Interviewer: The target is a bacterial Immunity MXAN-0049 protein domain-containing protein: MKYFLIGTDEKNRNPYNINKNRALDIRKLTREGIDTLPRWNIISMDLPDEGFFPDLICSPCILMSRECIRAVTMYQPDIVYKGVKLWESDSGVNRTYFLAIIEELDCMSKETQRSAMGNRIIRLVLDEEKIGSNAVFRIKGCDKSCIVVRLDVVESLLRRGVQGITLEEVQLV

The starting nanobody is: DVQLQASGGGSVQAGGSLRLSCVASQNIGTFLVIGWYRQVPGSQRERVALIFSRSIQYAGSVEGRFTISRDNAKNSIYLQMNNLKPEDSAVYYCRAIGNWDYWGQGTQVTVSS

Computed backbone of the complex, before any changes:
Amino acid sequence: MKYFLIGTDEKNRNPYNINKNRALDIRKLTREGIDTLPRWNIISMDLPDEGFFPDLICSPCILMSRECIRAVTMYQPDIVYKGVKLWESDSGVNRTYFLAIIEELDCMSKETQRSAMGNRIIRLVLDEEKIGSNAVFRIKGCDKSCIVVRLDVVESLLRRGVQGITLEEVQLV
Amino acid sequence: DVQLQASGGGSVQAGGSLRLSCVASQNIGTFLVIGWYRQVPGSQRERVALIFSRSIQYAGSVEGRFTISRDNAKNSIYLQMNNLKPEDSAVYYCRAIGNWDYWGQGTQVTVSS
Repeated sequence: MKYFLIGTDEKNRNPYNINKNRALDIRKLTREGIDTLPRWNIISMDLPDEGFFPDLICSPCILMSRECIRAVTMYQPDIVYKGVKLWESDSGVNRTYFLAIIEELDCMSKETQRSAMGNRIIRLVLDEEKIGSNAVFRIKGCDKSCIVVRLDVVESLLRRGVQGITLEEVQLV
Repeated sequence: DVQLQASGGGSVQAGGSLRLSCVASQNIGTFLVIGWYRQVPGSQRERVALIFSRSIQYAGSVEGRFTISRDNAKNSIYLQMNNLKPEDSAVYYCRAIGNWDYWGQGTQVTVSS
């Protein structure tokens, strides 16, 4: 089975300063804490002069377009999510996203290579047995949102024309 | 920075053929995903043909009529479109994905009955 790191394409001028009004408490973005959020949330953003709204935003929280969340939940149906309106006060522009809780999985292999100080991953290697049947997950022990998607999820995203993403194949043992 | 230049569009009668070309400014062998999308005004872009993970994938509506190919020596991606139908009329975009998500500027295909 093949798996891929998925990220936001930073070559695009993406929306930024997301949640600067602190309407969302990021510390409560867990499976347990998400039930404290309303069905729909209004969260601030700033817009650059040009660029497009990507289908995936990874910081400060995981925000997916409708097409992205639909594809992801088809293969990982236990993902919980809430509606989000990203709102830019000066222009009144808004965009619908879905805030997704992607759980961490303890699947890093001992073969993962780290920097001499141990603080940076040089080459990421996952243990396929520890992945099991999971299709969409984050990696426990990774400093960034290391979102992993299985091959069939990637195929669904590509079929739907999901854009503004990066893909990198992950090594397995 | 990678640039993708699409060409080969035009007007053709139904039943005709066109060959689209996309030239990359860098080695296309470094991309995980390469291929073609199309868009009709007012609609989202849809997958037409992709080379991904050593396999080729086609939209059901074009399978058997369209053929994607590549020439690594020329850094080029091609889409041979045979037996064209009016519903194939769209702007066709080439795409390459790896550490970045690159799109070409598009080439118009118009099929008249």

Designer: Every structure and outcome here comes from a computer prediction, not an experiment.

Interviewer: Numbering sequentially along each chain, does predicted binding survive the nanobody swaps L32W and F52Y together?

Designer: No, it weakens sharply. Leu32 in CDR1 rests against the target's Phe4 and Leu167, while Phe52 in CDR2 covers its Phe4, Leu151, Val154, Glu155 and Leu158. The variant has no reliable placement. Larger side chains may crowd this mostly hydrophobic patch, but their effects can't be separated here.

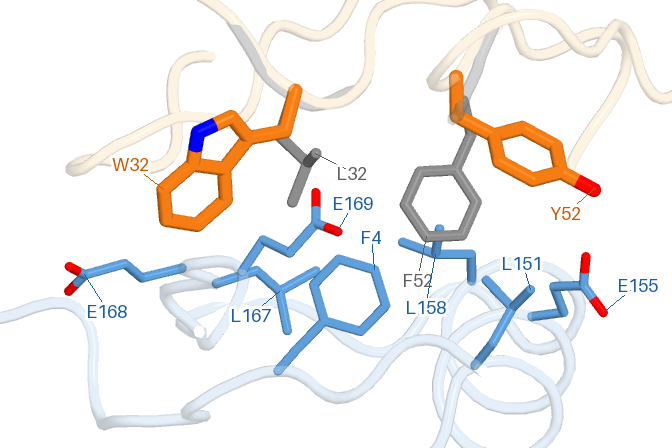
L32W and F52Y overlaid on the earlier pose near the target's Phe4, Leu158 and Leu167, with old side chains gray, new ones orange and target residues blue. Dashes in these pictures mark polar contacts in a single prediction; the description keeps to bonds found in a majority of the models.

Interviewer: Briefly, what is the expected effect of F52V?

Designer: It is expected to diminish binding greatly. The nanobody shifts to another pose, where Val52 meets the target's Ile42. Valine is probably too short to cover the patch as the ring does.

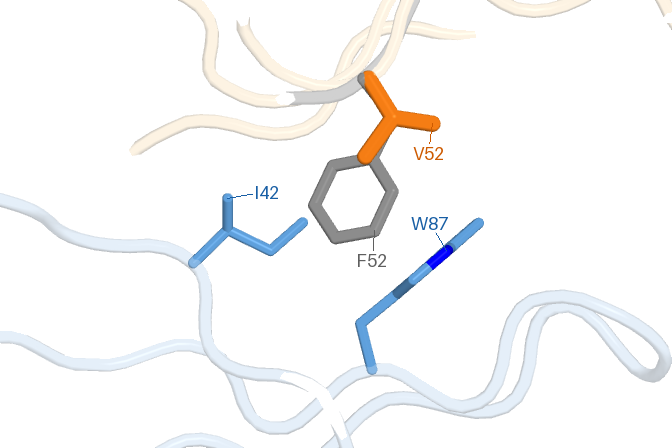
F52V overlaid near the target's Ile42 and Trp87.

Interviewer: What's the binding outcome of Y102E?

Designer: A large predicted reduction. Tyr102 in CDR3 lies against the target's Lys11, but with glutamate no dependable pose emerges. Although an acid might seem to suit lysine, the target's nearby Asp9 and Glu10 could repel it.

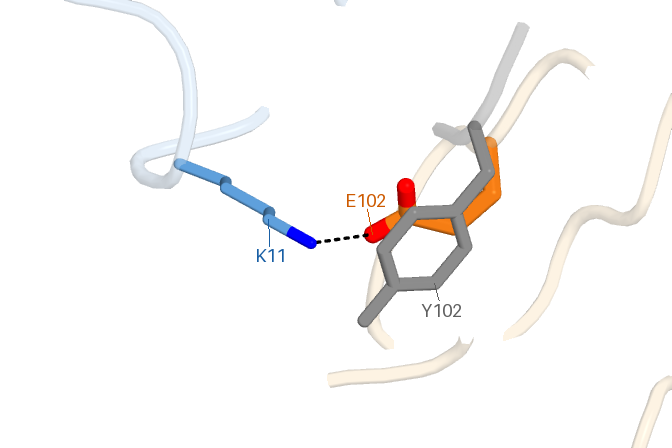
Y102E beside the target's Lys11.

Interviewer: Does binding hold up with F52E?

Designer: No, predicted binding falls steeply, and the placement becomes uncertain. The swap puts a negative charge where the ring meets hydrophobic target side chains and the acidic Glu155, probably a poor match for both.

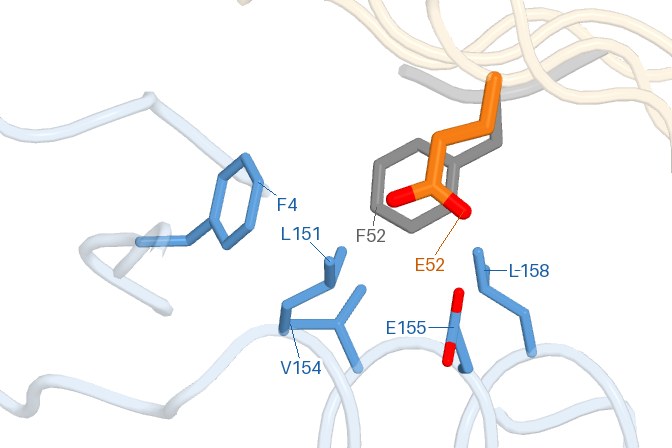
F52E overlaid on the earlier pose among the target's Phe4, Leu151, Val154, Glu155 and Leu158.

Interviewer: What should we expect from D101N?

Designer: Much weaker predicted binding. Asp101 in CDR3 touches the target's Asp9 and hydrogen-bonds to its backbone at Gly164 and Ile165. Asparagine gives no trustworthy pose. It has nearly the same shape, so the charge or the pair of acceptor oxygens probably matters.

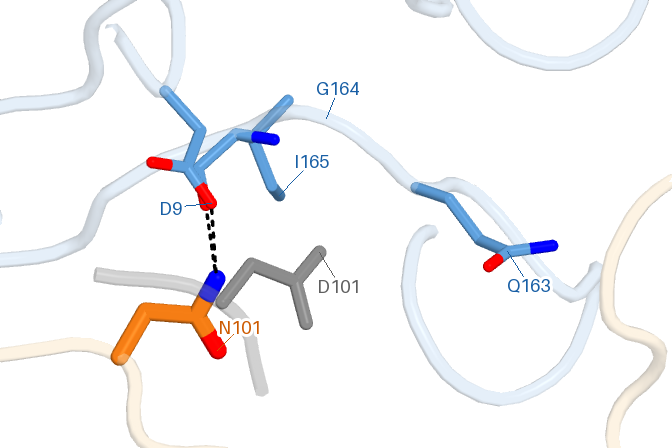
D101N near the target's Asp9, Gly164 and Ile165.

Interviewer: How does W100Y turn out?

Designer: A predicted improvement, making this variant the current lead. Trp100 in CDR3 lies against the target's Glu10 and Lys11, whereas Tyr100 meets Asp9 and Lys11. The nanobody's Gln57 also gains packing against the target's Glu155. A smaller ring with a hydroxyl may suit that charged loop better.

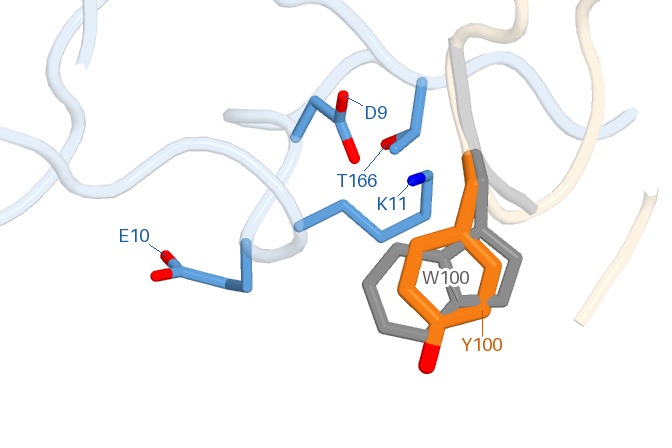
W100Y beside the target's Asp9, Glu10 and Lys11.

Interviewer: Does the current lead's binding survive F52Y alone?

Designer: No, it weakens drastically in the prediction, with no convincing pose. Tyrosine adds only a hydroxyl, which may find neither room nor a partner in the hydrophobic patch. This swap could account for the earlier double variant's result, so L32W remains unresolved.

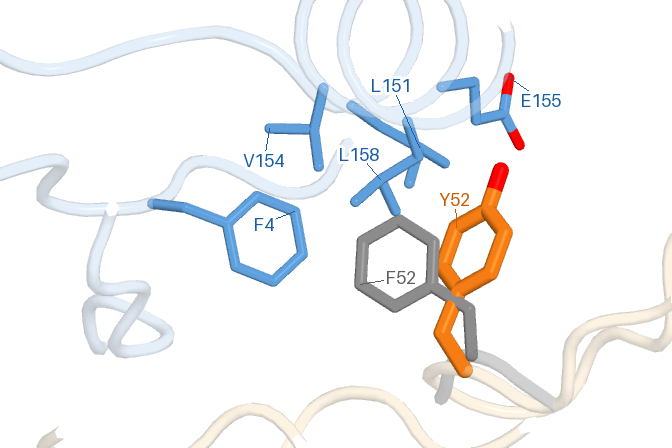
F52Y overlaid on the earlier pose among the target's Phe4, Leu151, Val154, Glu155 and Leu158.

Interviewer: What is the expected effect of I97R with Y102F?

Designer: They are expected to diminish binding severely. In CDR3, Ile97 touches the target's Leu167 and Tyr102 its Lys11, but the variant can't be placed reliably. Arginine beside a leucine is the more obvious chemical mismatch, though neither swap is isolated.

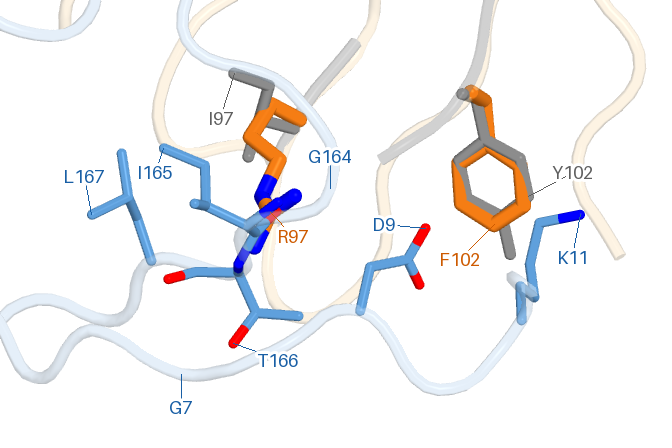
I97R and Y102F overlaid on the earlier pose near the target's Lys11, Ile165 and Leu167.

Interviewer: And the outcome of N99K?

Designer: A major predicted reduction. Asn99 in CDR3 only grazes the target's Thr166, and Lys99 finds no lasting partner. The nanobody's Gln57 also loses its packing on the target's Glu155. These small changes don't explain so large a drop.

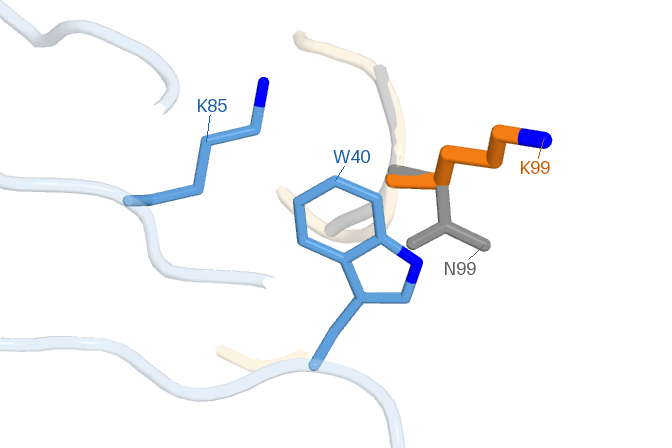
N99K overlaid near the target's Trp40 and Lys85.

Interviewer: Does binding come through S53L intact?

Designer: Yes, and it is predicted to improve, so S53L joins W100Y in the current lead. Ser53 in CDR2 hydrogen-bonds to the target's Lys2, whereas Leu53 nestles against both Lys2 and Phe4. Extending the hydrophobic contact plausibly outweighs one polar bond. Elsewhere, the nanobody's Gln44 gains contact with the target's Glu67, while its Gln57 loses packing on Glu155.

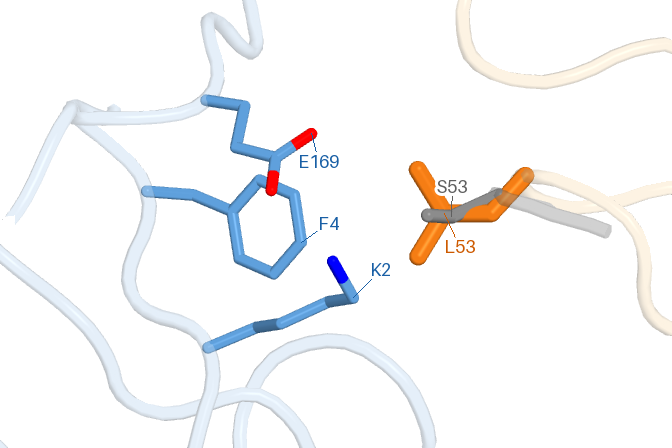
S53L beside the target's Lys2, Phe4 and Glu169.

Interviewer: In short, what should L32I do?

Designer: It is expected to have essentially no effect, and the current lead keeps Leu32. Isoleucine preserves the contacts with the target's Phe4 and Leu167 and adds Glu168, while the nanobody's Gln44 leaves Glu67. Either hydrophobic shape seems to fit.

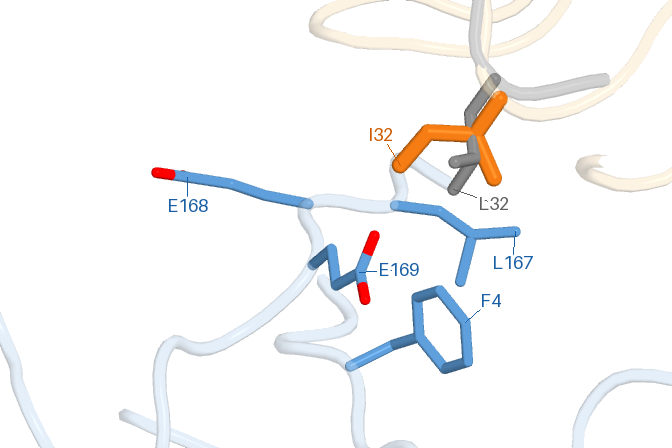
L32I near the target's Phe4, Leu167 and Glu168.

Interviewer: What's the binding outcome of R54S with I97L?

Designer: A predicted improvement, and both enter the current lead. Position 54 in CDR2 has no persistent target contact before or after. Leu97 keeps isoleucine's contact with the target's Leu167 and reaches Ile165 too, while the nanobody's Gln44 gains a hydrogen bond to the target's Arg160 backbone. Fuller hydrophobic packing could help, but so could removing the arginine, and neither swap can take the credit alone.

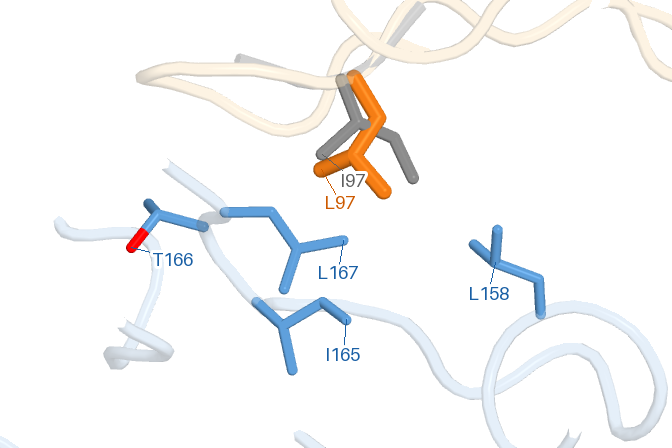
I97L near the target's Leu158, Ile165 and Leu167.

Interviewer: Does binding withstand L53G?

Designer: No, it is predicted to weaken greatly. Leu53 rests on the target's Lys2 and Phe4, and glycine leaves no credible pose. Since serine supports a pose in earlier designs, lost packing may be only part of the reason. Glycine could also make CDR2 too flexible.

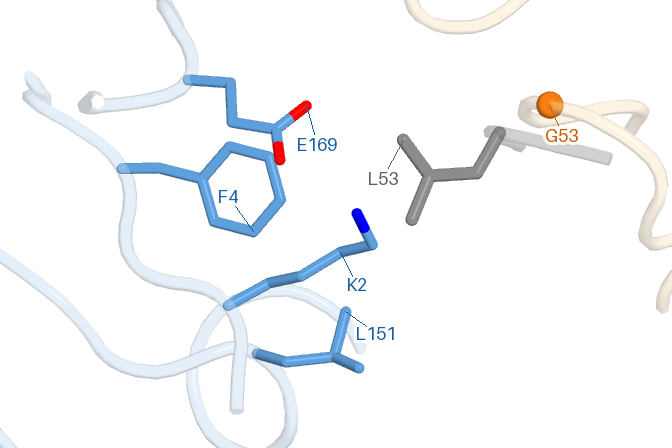
L53G overlaid on the earlier pose near the target's Lys2 and Phe4.

Interviewer: What effect do you expect from Y102M?

Designer: No meaningful change in predicted binding, so Tyr102 stays. Methionine gives up steady contact with the target's Lys11, and the nanobody's Gln44 loses its bond to the target's Arg160. Both contacts seem dispensable, which supports charge as the trouble with Y102E.

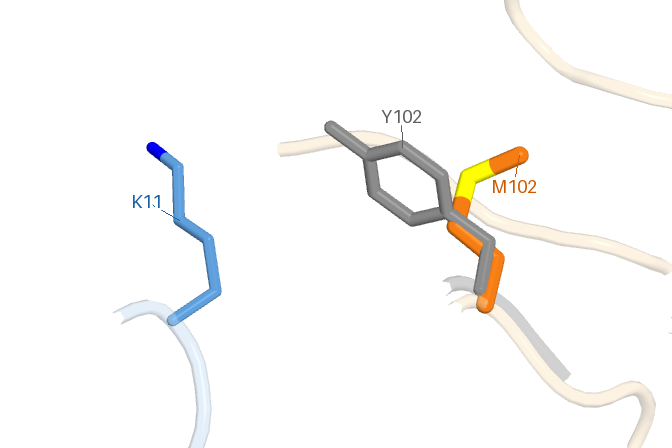
Y102M beside the target's Lys11.

Interviewer: How does R95Y fare?

Designer: A steep predicted reduction. Arg95 at the base of CDR3 hydrogen-bonds to the target's Val162 backbone. With tyrosine, the nanobody docks differently, and Tyr95 bonds to the target's Trp87 and the Gly92 backbone. A rigid ring probably can't reproduce arginine's reach and hydrogen bonding at the original site.

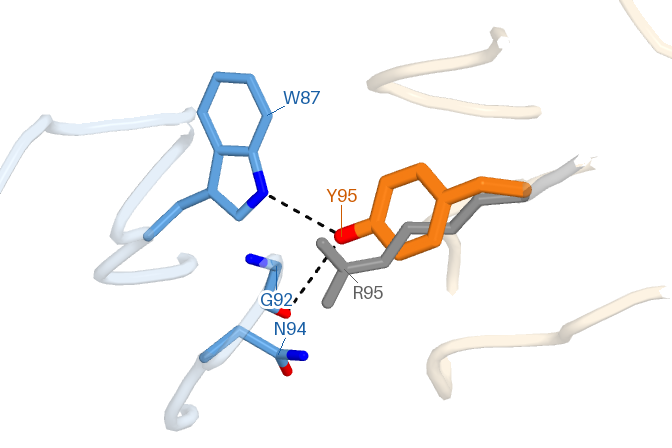
R95Y overlaid near the target's Trp87, Gly92 and Asn94.

Interviewer: Does binding survive F52V in the current lead?

Designer: No, predicted binding again drops sharply. The pose changes, taking Val52 to the target's Ile42 and Trp87. The accumulated swaps apparently can't compensate for losing the ring.

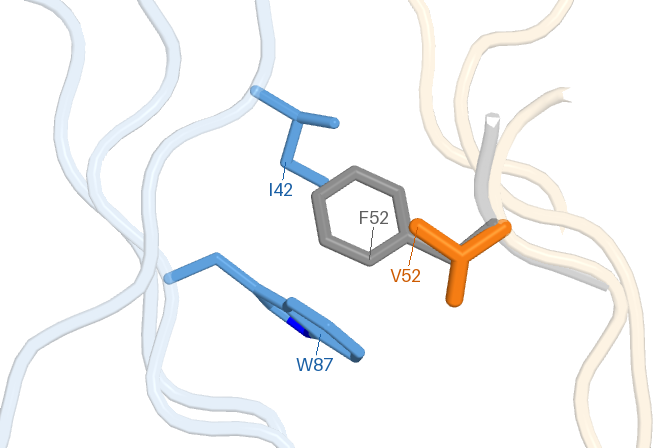
F52V overlaid on the current lead near the target's Ile42 and Trp87.

Interviewer: Which design is best overall?

Designer: The one carrying S53L, R54S, I97L and W100Y. It has a confidently modelled interface and is predicted to bind far better than the start.

Its sequence is: DVQLQASGGGSVQAGGSLRLSCVASQNIGTFLVIGWYRQVPGSQRERVALIFLSSIQYAGSVEGRFTISRDNAKNSIYLQMNNLKPEDSAVYYCRALGNYDYWGQGTQVTVSS

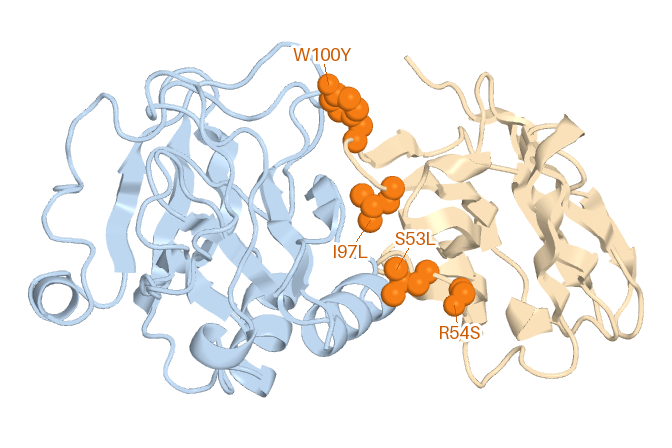
The whole final complex, with the target pale blue, the nanobody pale orange and side chains that differ from the start as orange spheres.

Interviewer: What does this target want from a binder?

Designer: The predictions favor close hydrophobic cover of the target's Phe4, Leu151, Val154, Leu158, Ile165 and Leu167. On the nanobody, that means phenylalanine at 52, leucine at 53, and leucine or isoleucine at 32 and 97, with Leu97 favored in combination with Ser54.

They also favor keeping Arg95 and Asp101 to hydrogen-bond with the target's backbone at Val162, Gly164 and Ile165, and Gly98 to pair backbones with its Leu167. Tyrosine at 100 suits the target's charged Asp9 and Lys11, while 102 accepts tyrosine or methionine.

The predictions argue against valine, glutamate or tyrosine at 52, glycine at 53, tyrosine at 95, lysine at 99, asparagine at 101, glutamate at 102, and Arg97 paired with Phe102.